# Substitutions at a nanobody interface with the SPP1 head-tail adaptor

## The chemical problem of the site

The target was the head-tail adaptor of bacteriophage SPP1, in a sequence from an uncultured Caudovirales phage that may represent one domain of the protein. The binder was a nanobody, numbered sequentially along the chain shown. Structures and binding effects alike were computed, presumably reasonable guesses from a structure prediction model, and none was measured.

Target sequence: MRPVSIGVEPTAATLTTVYTVPTGYYAKMNLMYIHNAGSGSKYITVQWIDTSASATHDILNQYSMNAKTYLQFNGGAYIVLEEGDQIKIETESGSVFTFLATFEETGLTRQ

Starting binder sequence: DVQLVESGGGLVQPGGSLRLSCAASESIAGINMLAWYRQGPGEQRELVAVIFRRGNTVYADSVKGRFTISRDNAKNMVYLLMSNLRPEDTAVYYCNRNSREPWGQGTQVTVSS

Predicted starting complex, target first:
Amino acid sequence: MRPVSIGVEPTAATLTTVYTVPTGYYAKMNLMYIHNAGSGSKYITVQWIDTSASATHDILNQYSMNAKTYLQFNGGAYIVLEEGDQIKIETESGSVFTFLATFEETGLTRQ
Amino acid sequence: DVQLVESGGGLVQPGGSLRLSCAASESIAGINMLAWYRQGPGEQRELVAVIFRRGNTVYADSVKGRFTISRDNAKNMVYLLMSNLRPEDTAVYYCNRNSREPWGQGTQVTVSS
Repeated sequence: MRPVSIGVEPTAATLTTVYTVPTGYYAKMNLMYIHNAGSGSKYITVQWIDTSASATHDILNQYSMNAKTYLQFNGGAYIVLEEGDQIKIETESGSVFTFLATFEETGLTRQ
Repeated sequence: DVQLVESGGGLVQPGGSLRLSCAASESIAGINMLAWYRQGPGEQRELVAVIFRRGNTVYADSVKGRFTISRDNAKNMVYLLMSNLRPEDTAVYYCNRNSREPWGQGTQVTVSS
């Protein structure tokens, strides 16, 4: 198992791939931190791209956040991502967000 | 491209304080995420503190209220001020942008009981 930390300030109104699970691994997403660093209420979408099922799951769908507030998810709940799965984010036009996620990557056993 | 070199580690007594420094080879003003990590004996490397270019910070629960991350873009420095140190803070401390290769050599912090 290896820990990974990814921090970004996404370009507003742009669907941005934050993380792709590397070949040969699966991953647990165990921290998500989202901060609206801007001056007004703005929304963020966070998506889990389930590559094997060719499906997109909204973790947050246009979730509105007040200026200068943050959300942080950690503790006992986590999302398991399979090989090739992705986390993508998209923020509202004119927004300024910071986003942090951490993962634990585990090598796949081949037998 | 950016080289990050850790320094300022040492031997301290429990309850003591220490400031770690991270010198960057290039400007950090445009680098969004800078962070400190640590790896204790027999443990995985773990995230300790994050600072974003806009100044907001995130801390591991184990260090909240005791550690402070800061950045000085004019000096191309990242700092970790550690207060009220405990034996379990003993680790090699690393500075990096994300969890990306290559890692520096780190700086050893040892808190002797």

The site asked for several kinds of chemistry at once. Target strand residues Pro3 to Val8 offered both backbone and apolar side chains. Beside them lay Leu31, Tyr33, Leu100 and the more polar His35, Gln72 and Thr98, while Glu9 placed a negative charge at the margin. In the starting model, Ser99 of the binder's CDR3 hydrogen-bonded with target Ser5. CDR2 supplied Arg53 and Arg54 near Glu9, and Phe52, Asn56 and Val58 near Tyr33. Each mutant below was compared with the incumbent, the best design up to that point.

## V58W

Val58, in CDR2 of the binder, packed against target Tyr33 and Leu100. The substitution replaced it with tryptophan.

Scored against the starting design, the V58W mutant received a beneficial verdict, a plain predicted gain, and it became the incumbent. Trp58 kept both contacts, added packing on Leu31 and hydrogen-bonded to Gln72. Elsewhere, binder Leu47 now packed on Leu100, and the backbone of Thr57 hydrogen-bonded to Tyr33. The larger aromatic surface probably suited this largely apolar patch.

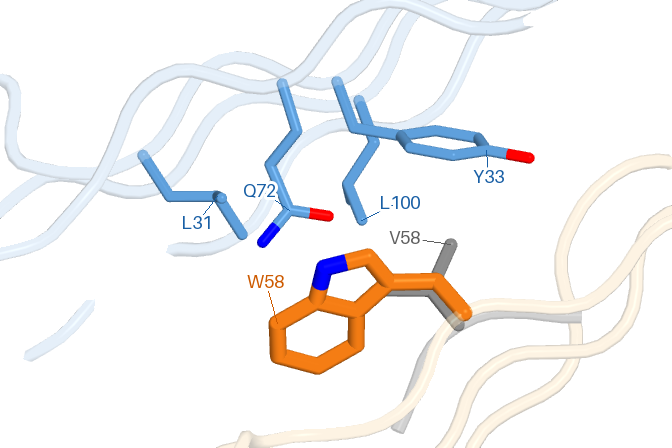
Close-up of V58W, with the old side chain in gray, the new one in orange and target residues Leu31, Tyr33, Gln72 and Leu100 in blue. Dashes in these pictures mark polar contacts in a single prediction; the text follows the consensus of the predictions, so the two can differ.

## R54Y/S99F

Arg54 in CDR2 packed on target Glu9 and Val96 and formed a salt bridge with Glu9. Ser99 in CDR3 packed on Val4 and hydrogen-bonded to Ser5 through both backbone and side chain. This mutant carried tyrosine at 54 and phenylalanine at 99.

The annotation read "probably a much worse binder", and the incumbent stayed. No trustworthy arrangement of the new side chains was predicted, so their contacts could not be read. Tyrosine lacks the positive charge that arginine offered Glu9, which may have contributed, but the two effects could not be separated.

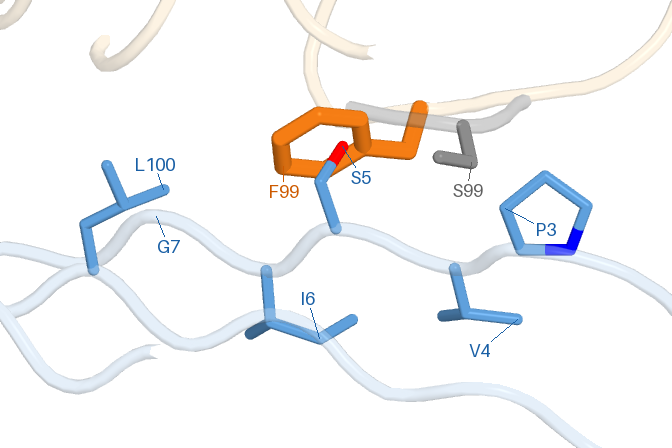
Close-up of S99F laid onto the earlier design's pose, with target residues including Val4, Ser5 and Ile6.

## R54L/N98F

Arg54 was replaced again, here by leucine, with its packing and salt bridge at Glu9 unchanged in the incumbent. Asn98 in CDR3, whose side chain hydrogen-bonded to the backbone of target Gly7, became phenylalanine.

With R54L/N98F, the binder appeared to bind the target far less tightly, according to the prediction, and the mutant was set aside. Once more the modelled interface was too uncertain to yield contacts. Neither new side chain can hydrogen-bond, a plausible but unproven cause, and the pairing hid each one's share.

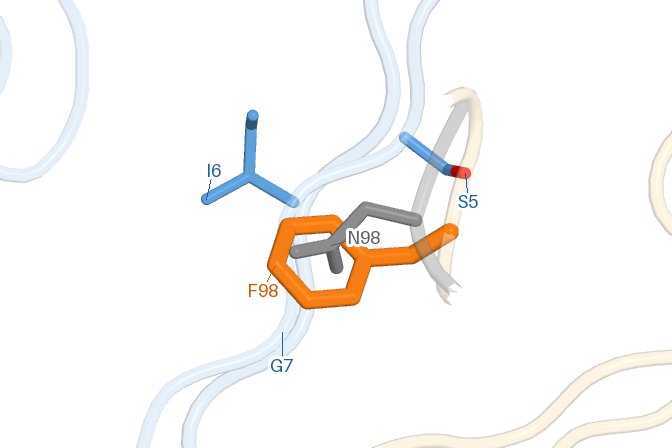
Close-up of N98F laid onto the earlier design's pose, with target residues Ser5, Ile6 and Gly7.

## M33L

Met33 in CDR1 packed on target Gly7 and Leu100. The substitution introduced leucine.

The predicted annotation for M33L was affinity-reducing, by a plain margin, so methionine was retained. Leu33 still packed on Gly7 but no longer on Leu100, and the hydrogen bond from Asn98 to the Gly7 backbone also disappeared. The shorter side chain possibly failed to span both target residues.

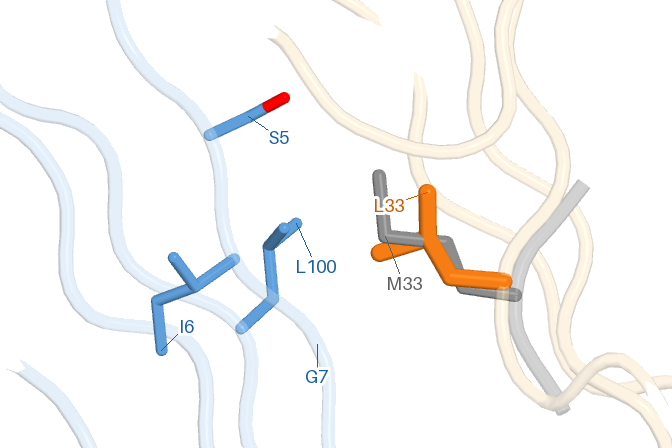
Close-up of M33L, with target residues Ser5, Ile6, Gly7 and Leu100.

## F52Y/R54L

Phe52 in CDR2 packed on target Gly7 and Thr98, while neighbouring Arg54 held its salt bridge to Glu9 and packed on Glu9 and Val96. The mutant carried tyrosine at 52 and leucine at 54.

The predicted effect of F52Y/R54L on target engagement was a large reduction relative to the incumbent, which remained in place. The new contacts were again unresolved. Loss of the arginine's charge beside Glu9 could have contributed, but F52Y was not tested alone, and its effect remained unknown.

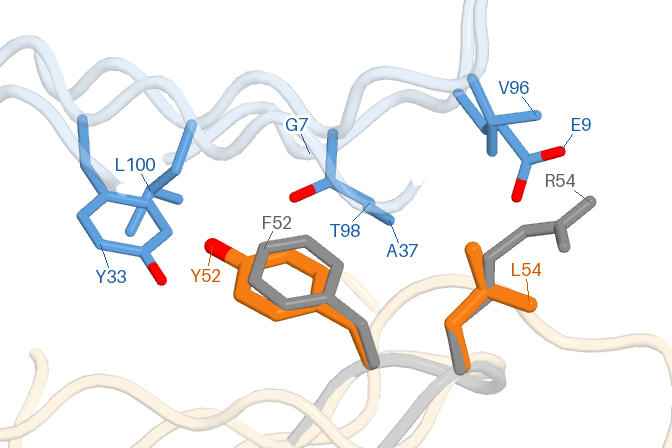
Close-up of F52Y and R54L laid onto the earlier design's pose, with target residues including Gly7, Glu9, Val96 and Thr98.

## N32S/N56H

Asn32 in CDR1 made only marginal contact with target Gly7, Val8 and Glu9. Asn56 in CDR2 hydrogen-bonded to His35 and Thr98 and packed on His35. Serine was placed at 32 and histidine at 56.

Scored together, the two substitutions drew a beneficial verdict, a plain predicted improvement, and both entered the incumbent. Ser32 hydrogen-bonded to Glu9. His56 packed on Tyr33 and His35 and hydrogen-bonded to Tyr33. Phe52 gained packing on Glu9, and the Arg54 backbone a hydrogen bond to it, while the Thr57 backbone bond to Tyr33 was lost. An aromatic ring at 56 plausibly suited Tyr33, although the gain belonged to the pair.

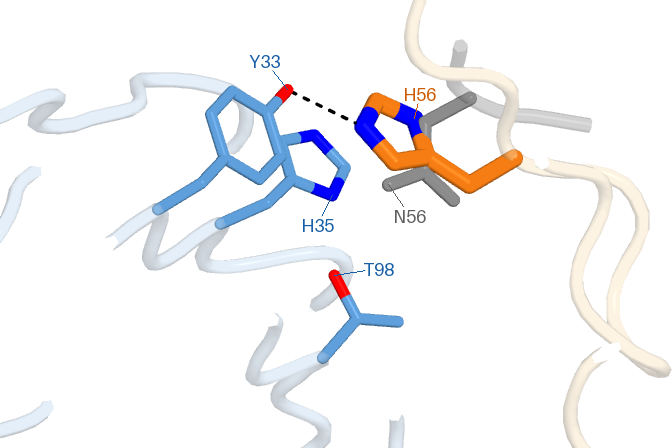
Close-up of N56H, with target residues Tyr33, His35 and Thr98.

## S32V/N98D

The new Ser32 hydrogen-bonded to target Glu9, and the Asn98 side chain to the backbone of Gly7. This mutant replaced them with valine and aspartate.

The annotation read "probably a better binder", a plain predicted gain, and both changes were adopted. Val32 packed on Val8 and Glu9, whereas Asp98 only grazed Ser5 and Ile6. Met33 added packing on Ile6, and the Arg53 backbone a hydrogen bond to Glu9. Apolar contact between Val32 and Val8 may have outweighed the lost hydrogen bonds, but neither substitution was isolated.

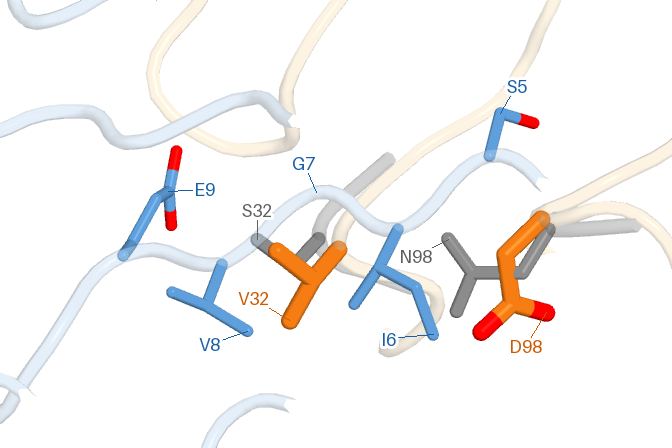
Close-up of S32V and N98D, with target residues including Ile6, Gly7, Val8 and Glu9.

## R54L/D98W

In the updated incumbent, Arg54 packed on target Glu9 and Val96, with a backbone hydrogen bond to Glu9 and a side-chain one to the backbone of Phe97. Asp98 had only slight contact with Ser5 and Ile6. Leucine and tryptophan took their places.

With R54L/D98W, the binder was predicted to bind the target less tightly, a plain loss, and the incumbent stood. Leu54 kept its backbone hydrogen bond and packing at Glu9 but lost Val96 and Phe97. Trp98 packed on Ile6, while His56 lost Thr98. Leucine's inability to hydrogen-bond through its side chain probably mattered, though the mutant did not separate the two changes.

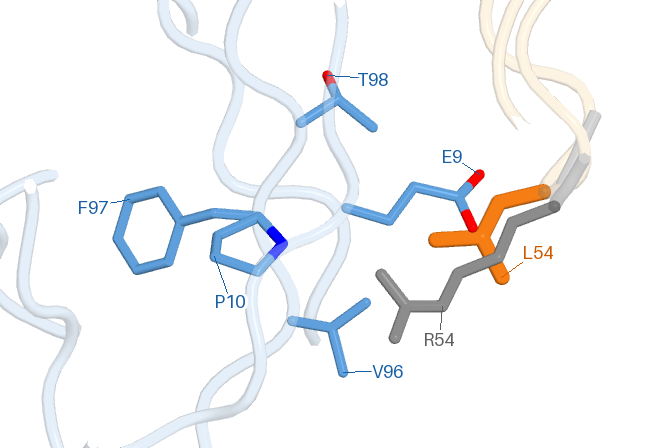
Close-up of R54L, with target residues including Glu9, Val96 and Phe97.

## H56Q/W58Q

His56 hydrogen-bonded to target Tyr33 and packed on His35 and Thr98. Trp58 packed on Leu31, Tyr33 and Leu100 and hydrogen-bonded to Gln72. Both CDR2 residues became glutamine.

The predicted annotation for H56Q/W58Q was strongly affinity-reducing, and neither substitution was kept. The model gave no dependable placement for either glutamine. Loss of two aromatic rings from a partly apolar surface offered a likely explanation for the pair, not for either member.

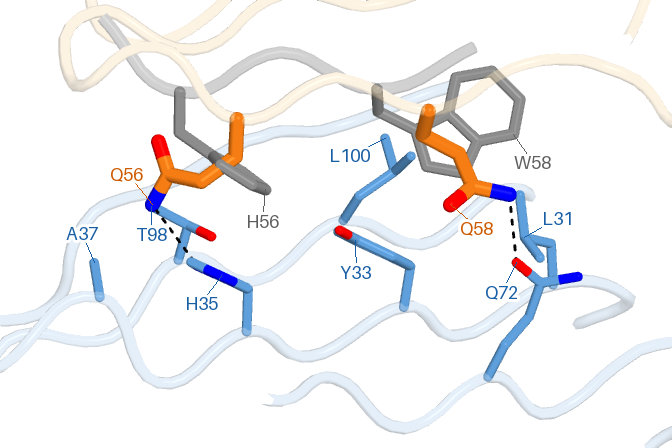
Close-up of W58Q and H56Q, with target residues including Leu31, Tyr33, His35 and Gln72.

## V50L/S99T

Val50 in CDR2 packed on target Leu100. Ser99 in CDR3 packed on Val4 and hydrogen-bonded to Ser5 through backbone and side chain. The substitutions were leucine at 50 and threonine at 99.

The effect of V50L/S99T on target engagement was predicted to be a large reduction relative to the incumbent, which was left unchanged. The contacts could not be read with confidence and did not explain so steep a loss. Added bulk at a close-packed position was one possibility, but the mutant could not show which residue was responsible.

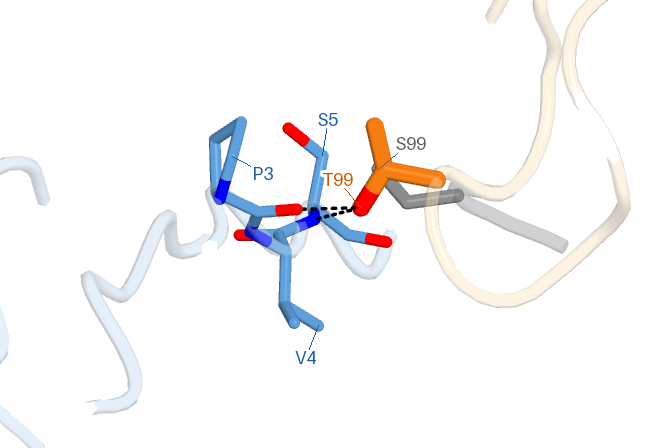
Close-up of S99T, with target residues Pro3, Val4 and Ser5.

## W58Y

Trp58 was tested on its own, with its packing on target Leu31, Tyr33 and Leu100 and its hydrogen bond to Gln72. Tyrosine replaced it.

Scored singly, the W58Y mutant received a strongly detrimental predicted verdict, and tryptophan stayed. Tyr58 kept all three packing contacts but lost Gln72. Arg53 gained packing on Glu9, and the Thr57 backbone a hydrogen bond to Tyr33. Contacts from Met33 to Ile6, Val50 to Leu100 and Phe52 to Gly7 were lost. The smaller ring may have supported the surrounding packing less well.

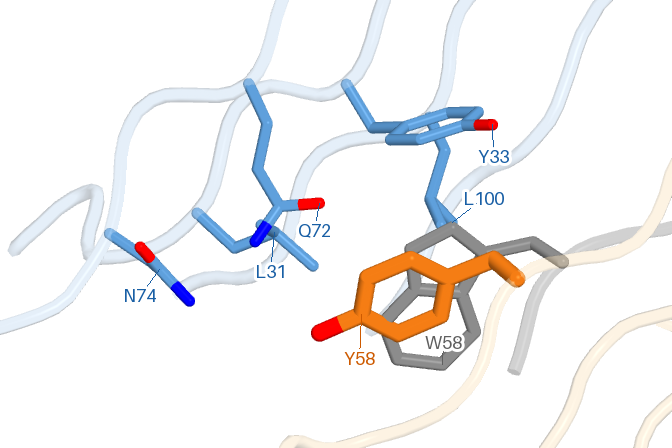
Close-up of W58Y, with target residues including Leu31, Tyr33, Gln72 and Leu100.

## R53K

Arg53 in CDR2 formed a salt bridge with target Glu9 and a backbone hydrogen bond to the same residue. Lysine was substituted.

The annotation read "probably a neutral change", and the incumbent was retained. Lys53 kept the backbone hydrogen bond, but the salt bridge was no longer modelled. Lysine's retained positive charge may still have suited the acidic surroundings.

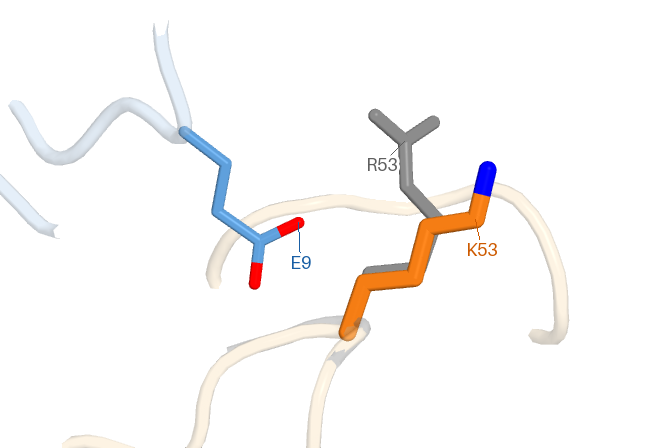
Close-up of R53K, with target residue Glu9.

## R53K/D98S

The same lysine was combined with serine in place of Asp98, which had lain only lightly against target Ser5 and Ile6.

With R53K/D98S, the binder was predicted to bind the target about as tightly as the incumbent, which again stayed. Lys53 kept its backbone hydrogen bond to Glu9 without the salt bridge, and Ser98 had slight contact with Ser5 alone. Asp98 had so little contact to lose that a small effect was unsurprising.

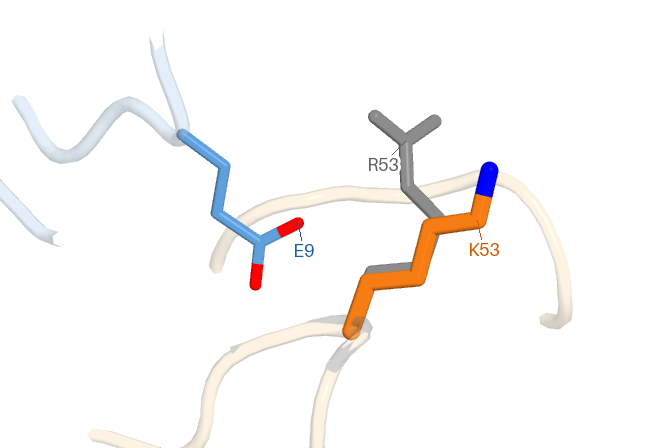
Close-up of R53K from the R53K/D98S mutant, with target residue Glu9.

## M33S

Met33 now packed on target Ile6, Gly7 and Leu100. Serine was introduced at this CDR1 position.

The predicted annotation for M33S was affinity-neutral, and methionine remained in the incumbent. Ser33 packed only on Gly7, but the Asp98 side chain gained a hydrogen bond to the Gly7 backbone. That new polar contact may have offset the lost packing.

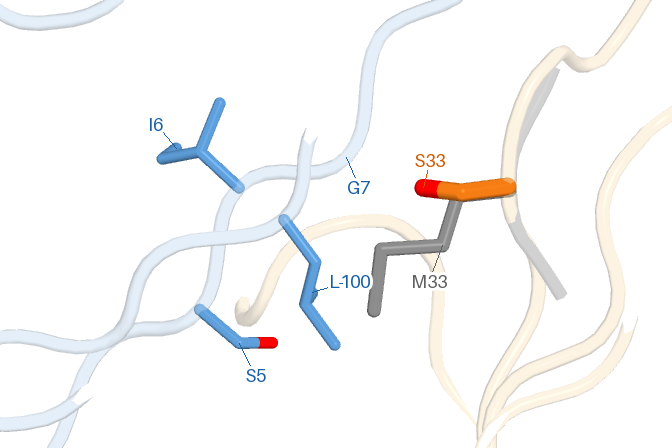
Close-up of M33S, with target residues Ser5, Ile6, Gly7 and Leu100.

## V32N/H56S

Val32 packed on target Val8 and Glu9, and His56 packed on His35 and Thr98 while hydrogen-bonding to Tyr33. Asparagine and serine replaced them.

The effect of V32N/H56S on target engagement was predicted to be a large reduction relative to the incumbent, and both original residues were kept. Asn32 scarcely reached Glu9, and Ser56 hydrogen-bonded to His35 without packing. Met33 lost Ile6, and the Arg53 backbone lost Glu9. Reduced packing by the two smaller or more polar side chains probably contributed, in unknown proportions.

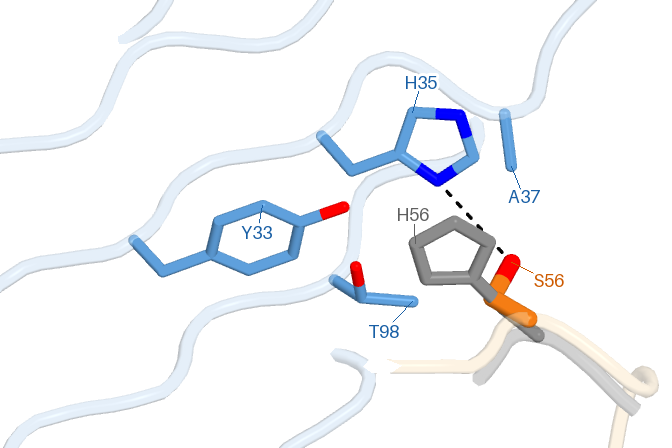
Close-up of H56S, with target residues including Tyr33, His35 and Thr98.

## M33E

Met33, still packed on target Ile6, Gly7 and Leu100, was replaced by glutamate.

Scored alone, the M33E mutant received a strongly detrimental predicted verdict, and the incumbent was unchanged. No reliable contacts could be assigned to Glu33. A negative charge was probably poorly suited to this mainly apolar pocket.

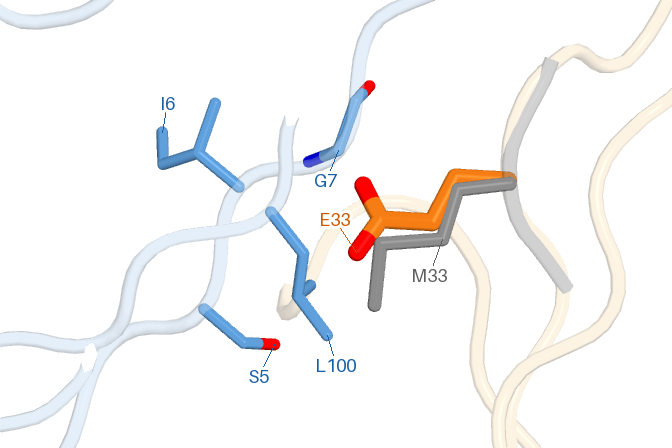
Close-up of M33E laid onto the earlier design's pose, with target residues Ser5, Ile6, Gly7 and Leu100.

## The best design and what the target favored

The best predicted design combined N32V, N56H, V58W and N98D, and was modelled as a far better binder than the starting design.

Final binder sequence: DVQLVESGGGLVQPGGSLRLSCAASESIAGIVMLAWYRQGPGEQRELVAVIFRRGHTWYADSVKGRFTISRDNAKNMVYLLMSNLRPEDTAVYYCNRDSREPWGQGTQVTVSS

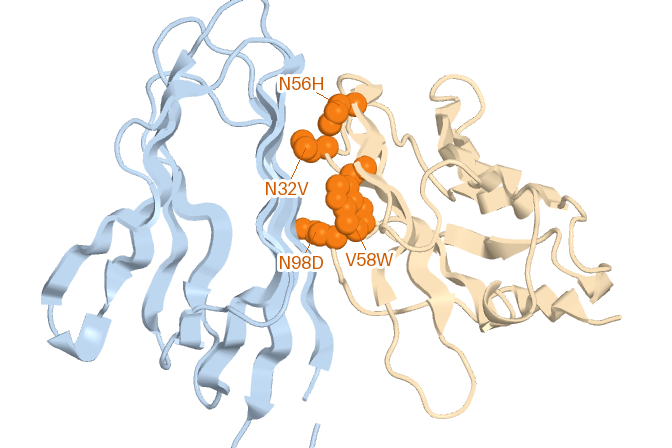
The whole final complex, with the target in pale blue, the binder in pale orange and the side chains that differ from the start as orange spheres.

The predictions favored a broad aromatic side chain at binder position 58, where tryptophan covered Leu31, Tyr33 and Leu100 and reached Gln72. Valine and tyrosine were each predicted to be worse in single comparisons. Histidine at 56 and valine at 32 were also favored, though only through paired changes.

Position 33 favored an uncharged residue. Methionine and serine were predicted to be equivalent in the later design, leucine was worse in an earlier one, and glutamate was strongly disfavored. Near Glu9, lysine could replace Arg53 at no predicted cost. Arg54 appeared worth keeping, since every mutant that lost it was predicted to be worse, but always alongside a second change.

Ser99 was best left small and able to hydrogen-bond with Ser5. Both larger replacements accompanied large predicted losses, again in pairs. Position 98 seemed more permissive toward small polar residues, while its bulky aromatic replacements appeared only in weaker pairs. Overall, the predictions advised against charge in the apolar pocket, loss of aromatic surface near Tyr33 and added bulk beside the Ser5 strand.